Side-chain swaps in a minibinder for a YwqK family antitoxin

The target is a toxin-antitoxin system YwqK family antitoxin from a Planctomycetota bacterium.

Target sequence: MIGPAKAPPTSRRVLAVMLGLGCLIACDPPRTSQHEQGVRRYQGEGAPGAEEGLWTTWYFDGQMRTRGHYSGGLKVGAWETWYRNGQRESEGERVPVPGTRVSLREGTWTYWHEGSGRKKSEGRFEAGRREGPWLFWKNDGSVDEQRTGNYLNSELTDTDG

Starting minibinder: MDWESLSPEQQERVRAAVSAELGPVRVIVHDDDSVYFYRNGKLPLLVLDPDELDIFVDDILAQQ

Predicted starting complex, target first:
Amino acid sequence: MIGPAKAPPTSRRVLAVMLGLGCLIACDPPRTSQHEQGVRRYQGEGAPGAEEGLWTTWYFDGQMRTRGHYSGGLKVGAWETWYRNGQRESEGERVPVPGTRVSLREGTWTYWHEGSGRKKSEGRFEAGRREGPWLFWKNDGSVDEQRTGNYLNSELTDTDG
Amino acid sequence: MDWESLSPEQQERVRAAVSAELGPVRVIVHDDDSVYFYRNGKLPLLVLDPDELDIFVDDILAQQ
Repeated sequence: MIGPAKAPPTSRRVLAVMLGLGCLIACDPPRTSQHEQGVRRYQGEGAPGAEEGLWTTWYFDGQMRTRGHYSGGLKVGAWETWYRNGQRESEGERVPVPGTRVSLREGTWTYWHEGSGRKKSEGRFEAGRREGPWLFWKNDGSVDEQRTGNYLNSELTDTDG
Repeated sequence: MDWESLSPEQQERVRAAVSAELGPVRVIVHDDDSVYFYRNGKLPLLVLDPDELDIFVDDILAQQ
């Protein structure tokens, strides 16, 4: 019997609260968390485990790190990440898994190498697993033939090409 | 921050903190550096992306 799973009693943000971290993790006051050096760590709405809308996080040095939307404490829709040097790191979509308290990668995802800025990998996820054709590239831009190919359930299959 | 940049002590503190709330968990790090926490099922109980892991670790390590 498989229906919508009830939220577990300990969601990821509720888990942090239950560990005695108090209002130190994504807690309302403050809505903007800052390091000891005054650098903002994150910005967004919603109590721990109940984040909503646009959220942004930053590295210690103030460089933007991630940006995207939450709904009900879960990452949803388009998400982007960046390396500390400001180069893009990844982009793609997150979709909640019905009946659970997790969201997973879905659809086309693209990753880039740090430094060179060249593509690192690209392909499709289905419920967090690599499916179908995936391309991987080494840092010098050449194809990584050991990793490139057709995936089933995140495992590289024989390619009869 | 990625999981592999944590010391073994820090990794154990994270795993133990999660296990205390969710029961015994195993840690699987995916090639995009997301950290999956499993028990006995096929679905993870918790997924921490690198940005979430940083915040989670900072909060745990701030506990004395």

Every structure and outcome here is a computed prediction, and none has been tested by experiment.

1. What is the verdict on A17L/P44R? It is predicted to be highly detrimental. In the starting design, A17 in the binder's first helix only grazes the target's L15 and L19, and P44, in a loop, brushes the target's V102. The variant cannot be placed on the target with confidence, so its new contacts are unknown. Both swaps add bulk, and the second also exchanges a rigid proline for a flexible, charged residue, but their effects cannot be separated. The starting design remains the running best.

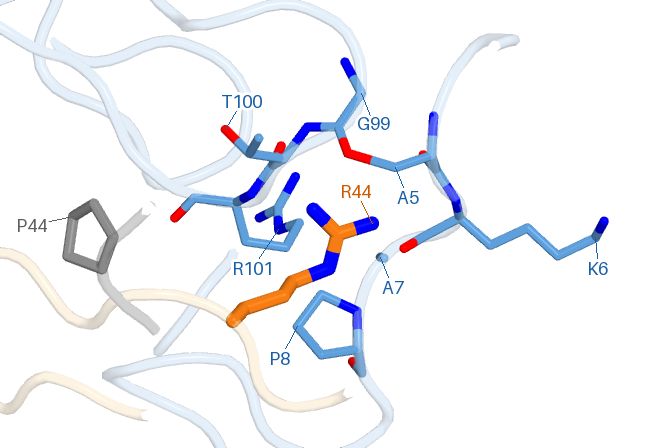
P44R near the target's P8, T100 and R101, with the variant laid onto the earlier design's pose, the old side chain in gray, the new one in orange and target residues in blue. Dashes in these pictures mark polar contacts in a single prediction; the text counts only contacts that most of the models share.

2. Would you agree that L22E/D49E binds better than the running best? The prediction disagrees: it binds far worse. The binder's L22, in the first helix, has no lasting contact with the target, while its loop residue D49 forms salt bridges with the target's K75 and R94. No reliable pose emerges for the variant. Glutamate keeps aspartate's charge but carries it one carbon farther out, which may spoil the fit, and replacing a leucine with an acid could also unsettle the helix.

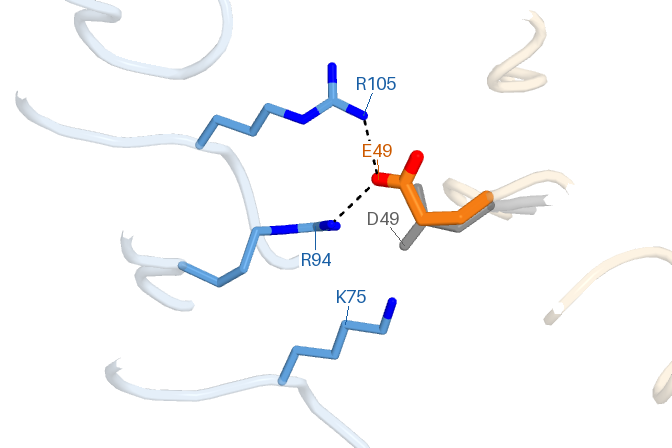
D49E with the target's K75, R94 and R105.

3. By your best estimate, does D32E strengthen, weaken or preserve binding? It roughly preserves it, by the computed estimate. In a binder loop, D32 pairs with the target's R105, whereas E32 pairs with K120 and R147. The pose shifts, so that binder D33 rests on target Y111 and binder S34 hydrogen bonds to R105. Meanwhile binder E21 leaves target M18, and binder E52 loses its salt bridge to target R12. With several basic residues within reach, a longer acid seems simply to change partners. The swap is not kept.

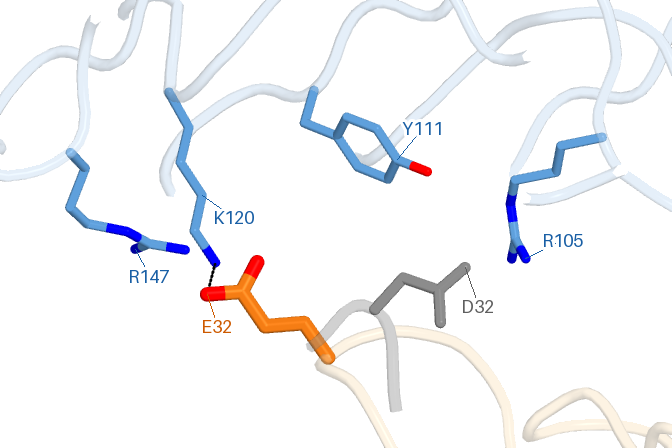
D32E among the target's R105, Y111, K120 and R147.

4. How does D51M fare? It is predicted to be detrimental. The binder's D51, in the loop before the second helix, lies against the target's T66, hydrogen bonds to it and forms a salt bridge with K75. With methionine there, the binding pose becomes uncertain. Since this is the only swap, the loss belongs to this position, probably because a greasy side chain cannot stand in for a carboxylate next to a hydroxyl and a lysine.

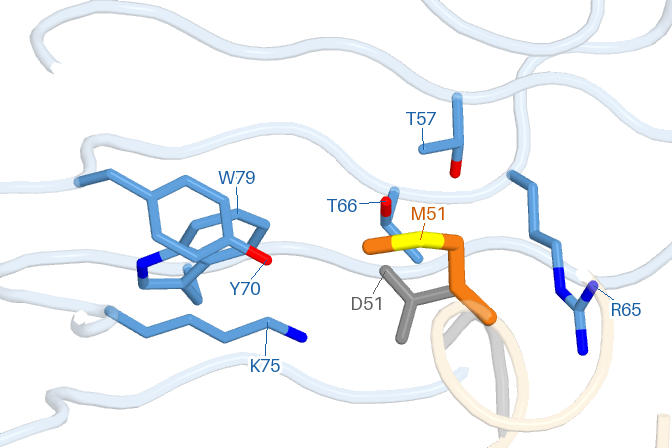
D51M laid onto the earlier design's pose, near the target's T57, T66 and K75.

5. Is D32A/Y36R a better binder than the running best? No, it is expected to bind worse. Alanine removes the acid that pairs with the target's R105. Y36, on the binder's second strand, lightly touches the target's L104, and arginine there adds positive charge near a basic stretch of the target. Either swap could plausibly hurt, and with no trustworthy pose for the variant, the question stays open.

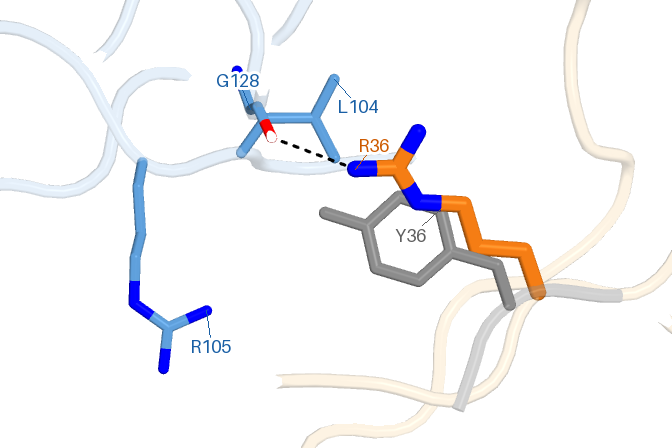
Y36R with the target's L104, R105 and G128.

6. Would you expect E21W/D51Q to strengthen, weaken or preserve binding? It weakens it, by this prediction. E21, in the binder's first helix, lies against the target's L15 and M18, and tryptophan is much bulkier. Glutamine at binder position 51 can still hydrogen bond, but it has no charge to offer the target's K75. The variant's placement is uncertain. The result is consistent with D51M in suggesting a need for the acid, although the tryptophan may contribute.

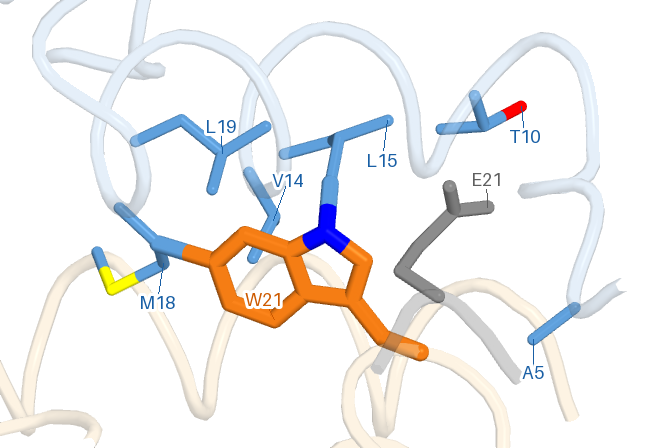
E21W near the target's V14, L15, M18 and L19.

7. What should we make of P44F/E52D? It is modelled as strongly detrimental. The binder's loop residue E52 forms a salt bridge with the target's R12, hydrogen bonds to Y70 and leans on K75, while P44 makes only glancing contact with the target's V102. The variant has no dependable pose. Aspartate may be too short for this spot, or the loop around position 44 may rely on proline to hold its shape. Both variants lacking that proline have done very poorly, but each carries another swap.

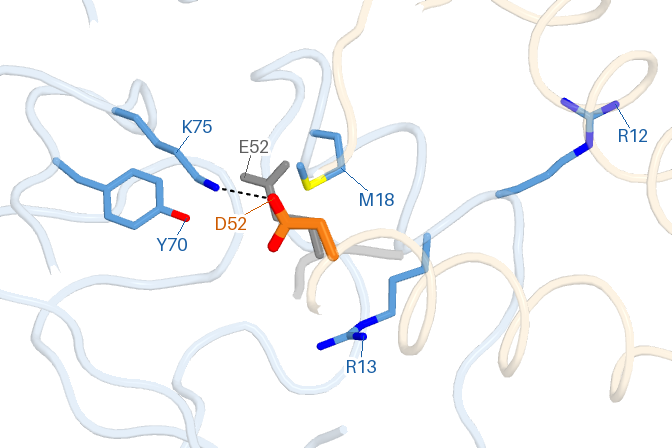
E52D with the target's R12, Y70 and K75.

8. Suppose someone claims that E21M/D49K beats the running best: do you agree? The model does not, and predicts much weaker binding. Methionine at binder position 21 looks chemically compatible with the target's L15 and M18. Lysine at binder position 49, however, puts a positive charge where aspartate paired with the target's K75 and R94. Repulsion is the likelier explanation, but it remains an inference, since the swaps come together and the pose is unresolved.

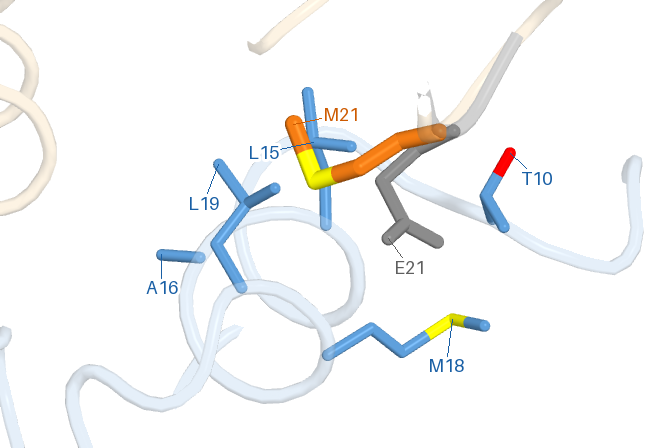
E21M laid onto the earlier design's pose, near the target's L15, M18 and L19.

9. What is your estimate for P50A/D59E: stronger, weaker or unchanged? Binding is predicted to stay about the same. At binder loop position 50, proline and alanine alike only skim the target's R65. At position 59, in the second helix, neither acid holds a steady contact. The pose moves, bringing binder D51 against target T57, while binder E21 parts from target M18 and binder E52 from target R12. Neither swapped side chain seems to contribute much, and the starting design is still the running best.

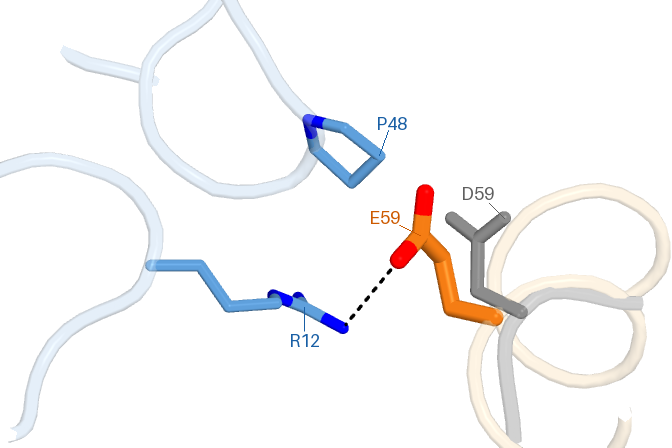
D59E near the target's R12 and P48, with the old binder laid onto the new pose.

10. What is the verdict on F56R/Q63E? It is predicted to be beneficial. F56, in the binder's second helix, rests on the target's L15 and L19. R56 instead lies along the target's M18, L19 and G49, hydrogen bonds to the backbone of L19 and G73, and forms a salt bridge with the target's E51. Arginine suits such a mixed surface because its stem can pack while its tip makes polar bonds. Near the end of the helix, E63 gives up the contact that Q63 had with target L21. In the shifted pose, binder I55 gains target P48, while the links from binder E21 to target M18 and binder E52 to target R12 disappear. Arginine is the more plausible source of the gain, though it is not tested alone. Both swaps enter the running best.

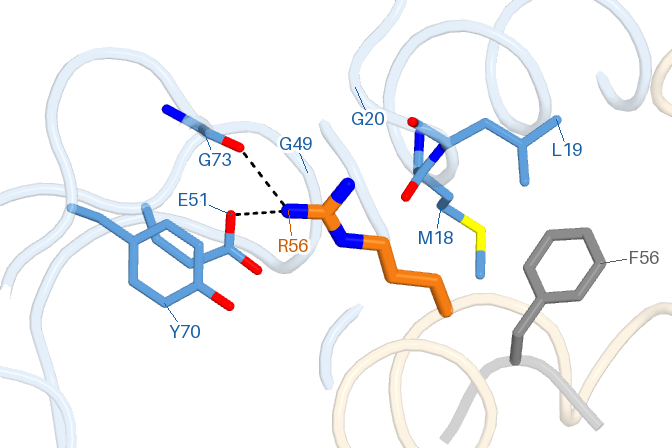
F56R with the target's M18, L19, G49, E51 and G73.

11. Does I55L improve on the running best? Yes, it is expected to bind better, and it is carried forward. In the binder's second helix, I55 sits against the target's Y42, P48 and W55. Leucine keeps the aromatic partners, Y42 and W55, and loses P48, so the contacts alone do not explain the gain. Leucine generally favors a helix more than isoleucine does, and its different branching may fit the rings better.

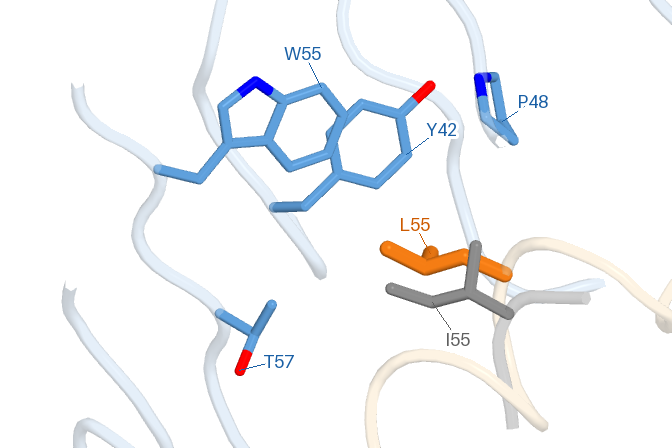
I55L with the target's Y42, P48, W55 and T57.

12. Will D49Y/D54A strengthen, weaken or preserve binding? It weakens it greatly, by the computed estimate. The binder's D49 pairs with the target's K75 and R94, and D54, in the second helix, pairs with the target's R41 and R65. Neither tyrosine nor alanine can form a salt bridge, and the variant finds no convincing pose. Removing negative charge from this basic face is the probable cause, though the share of each swap is unknown.

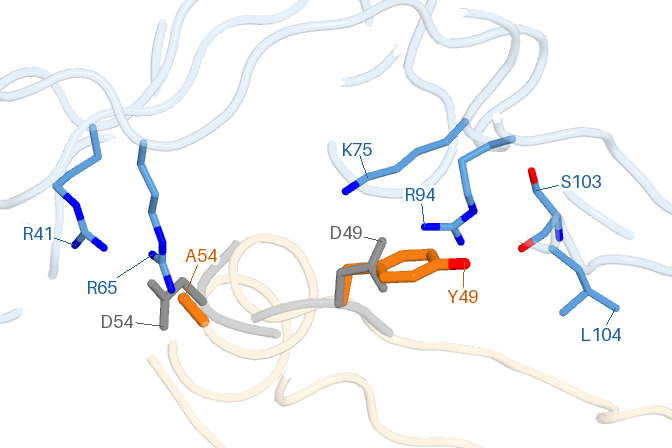
D49Y/D54A laid onto the earlier design's pose, near the target's R41, R65, K75 and R94.

13. How would you judge E52M/E63Q? The prediction is that it is beneficial. In the running best, binder E52 hydrogen bonds to the target's Y70 and leans on K75 but makes no salt bridge. M52 instead settles against the target's Y42, W55 and T57, where a flexible, nonpolar chain suits the aromatic rings. The restored Q63 touches target R12, whereas E63 had no steady partner. As the pose shifts, binder V18 meets target L15, and binder E21 meets L15 and L19. Binder D54 loses target R65, binder L55 loses target W55, and binder R56 loses target P48. Methionine's packing is an appealing explanation, but the credit cannot be divided. This variant becomes the running best.

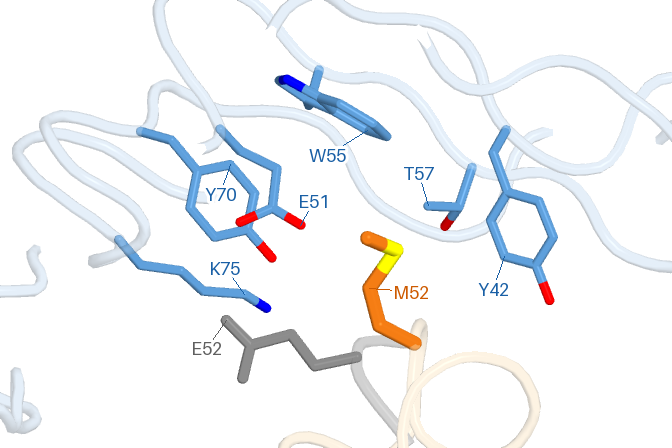
E52M with the target's Y42, W55, T57, Y70 and K75.

14. Would you back D32N/D54G to bind better than the running best? It is predicted to bind worse. Binder D32 lies against the target's R105 and forms a salt bridge with it, while binder D54 pairs with the target's R41 and hydrogen bonds to Y42. Neither N32 nor G54 keeps a stable contact. Binder D59 picks up target P48, and binder V18 slips off target L15. The missing charges probably matter, and glycine may also loosen the helix.

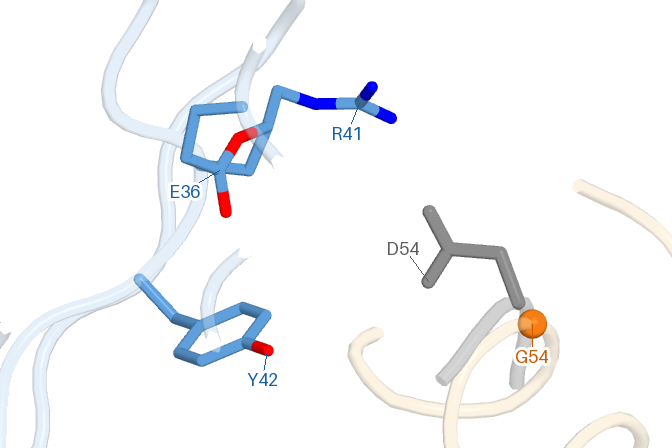
D54G with the target's E36, R41 and Y42.

15. What is your best guess at the effect of R56N/A62N on binding? It weakens it sharply, according to the model. Binder N56 still touches the target's M18 but lacks arginine's salt bridge to the target's E51. Position 62, late in the second helix, has no regular target contact before or after. The pose changes: binder D54 regains target R65, but binder E21 leaves target L15 and L19, and binder M52 leaves target W55. This supports a role for arginine's reach and charge, though asparagine is also a poor helix former at either position.

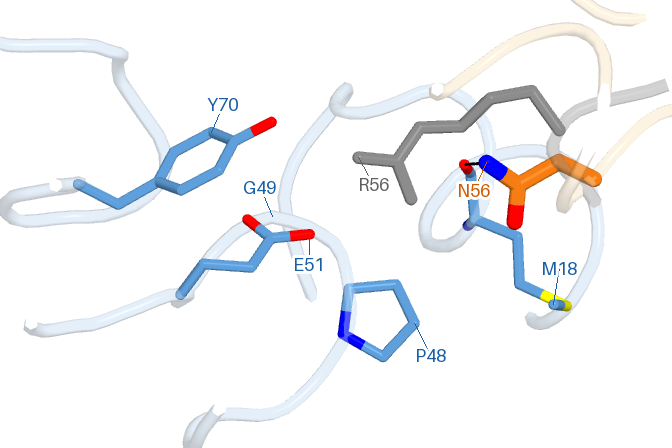
R56N with the target's M18, P48, G49 and E51.

16. What is the verdict on D49E by itself? It is predicted to be highly detrimental. Binder D49 rests on the target's K75 and pairs with R94. E49 keeps those contacts and even adds a salt bridge to K75. Yet the pose shifts, and in the first helix binder V18 loses target L15 while binder E21 loses L15 and L19. The longer side chain may satisfy its own partners at the cost of packing elsewhere. The swap is dropped.

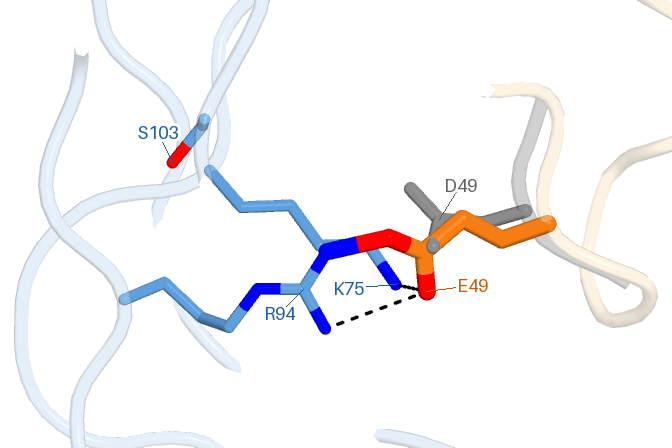
D49E with the target's K75, R94 and S103.

The best design overall is the variant from trial 13, which differs from the start by E52M/I55L/F56R. It is predicted to bind far better than the starting design, with a confidently modelled interface.

Final minibinder: MDWESLSPEQQERVRAAVSAELGPVRVIVHDDDSVYFYRNGKLPLLVLDPDMLDLRVDDILAQQ

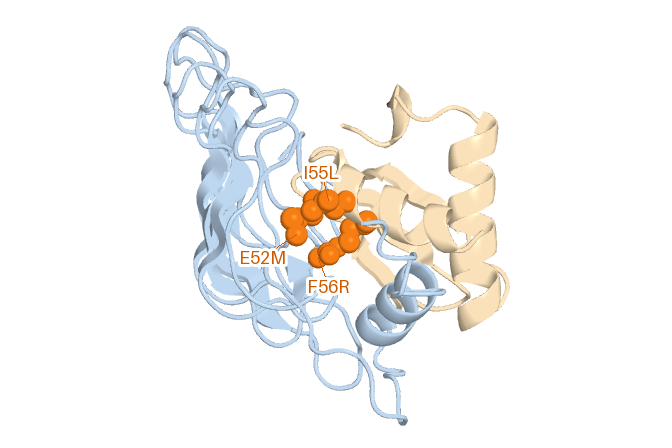
The whole final complex, with the target in pale blue, the binder in pale orange and the side chains that differ from the start as orange spheres.

For this target, the predictions favor a binder that meets its basic residues with well-placed acids. The clearest cases are binder D49, facing target R94 and K75, and binder D51, facing target T66 and K75. Binder D54 pairs with target R41, and binder D31 and D32 with target R130 and R105. Glutamate is tolerated at position 32, whereas position 49 appears to need aspartate's shorter reach.

The predictions also favor nonpolar side chains at binder positions 52 and 55, with methionine against the target's Y42, W55 and T57 and leucine against Y42. At binder position 56 they favor arginine, which both packs against target M18 and pairs with target E51. The binder's V18, E21, L22 and L46 together cover the target's helical L15, M18 and L19, while its Y36, P44 and V47 rest on the target's L104 and V102.

The swaps to avoid, on these predictions, are those that lengthen, neutralize or reverse the acid at binder position 49, or remove the acid at 51. Removing the charge at 32, 54 or 56, or replacing P44, also looks risky, though that evidence comes only from paired swaps. An added salt bridge is no guarantee of better predicted binding when the rest of the binder moves to accommodate it.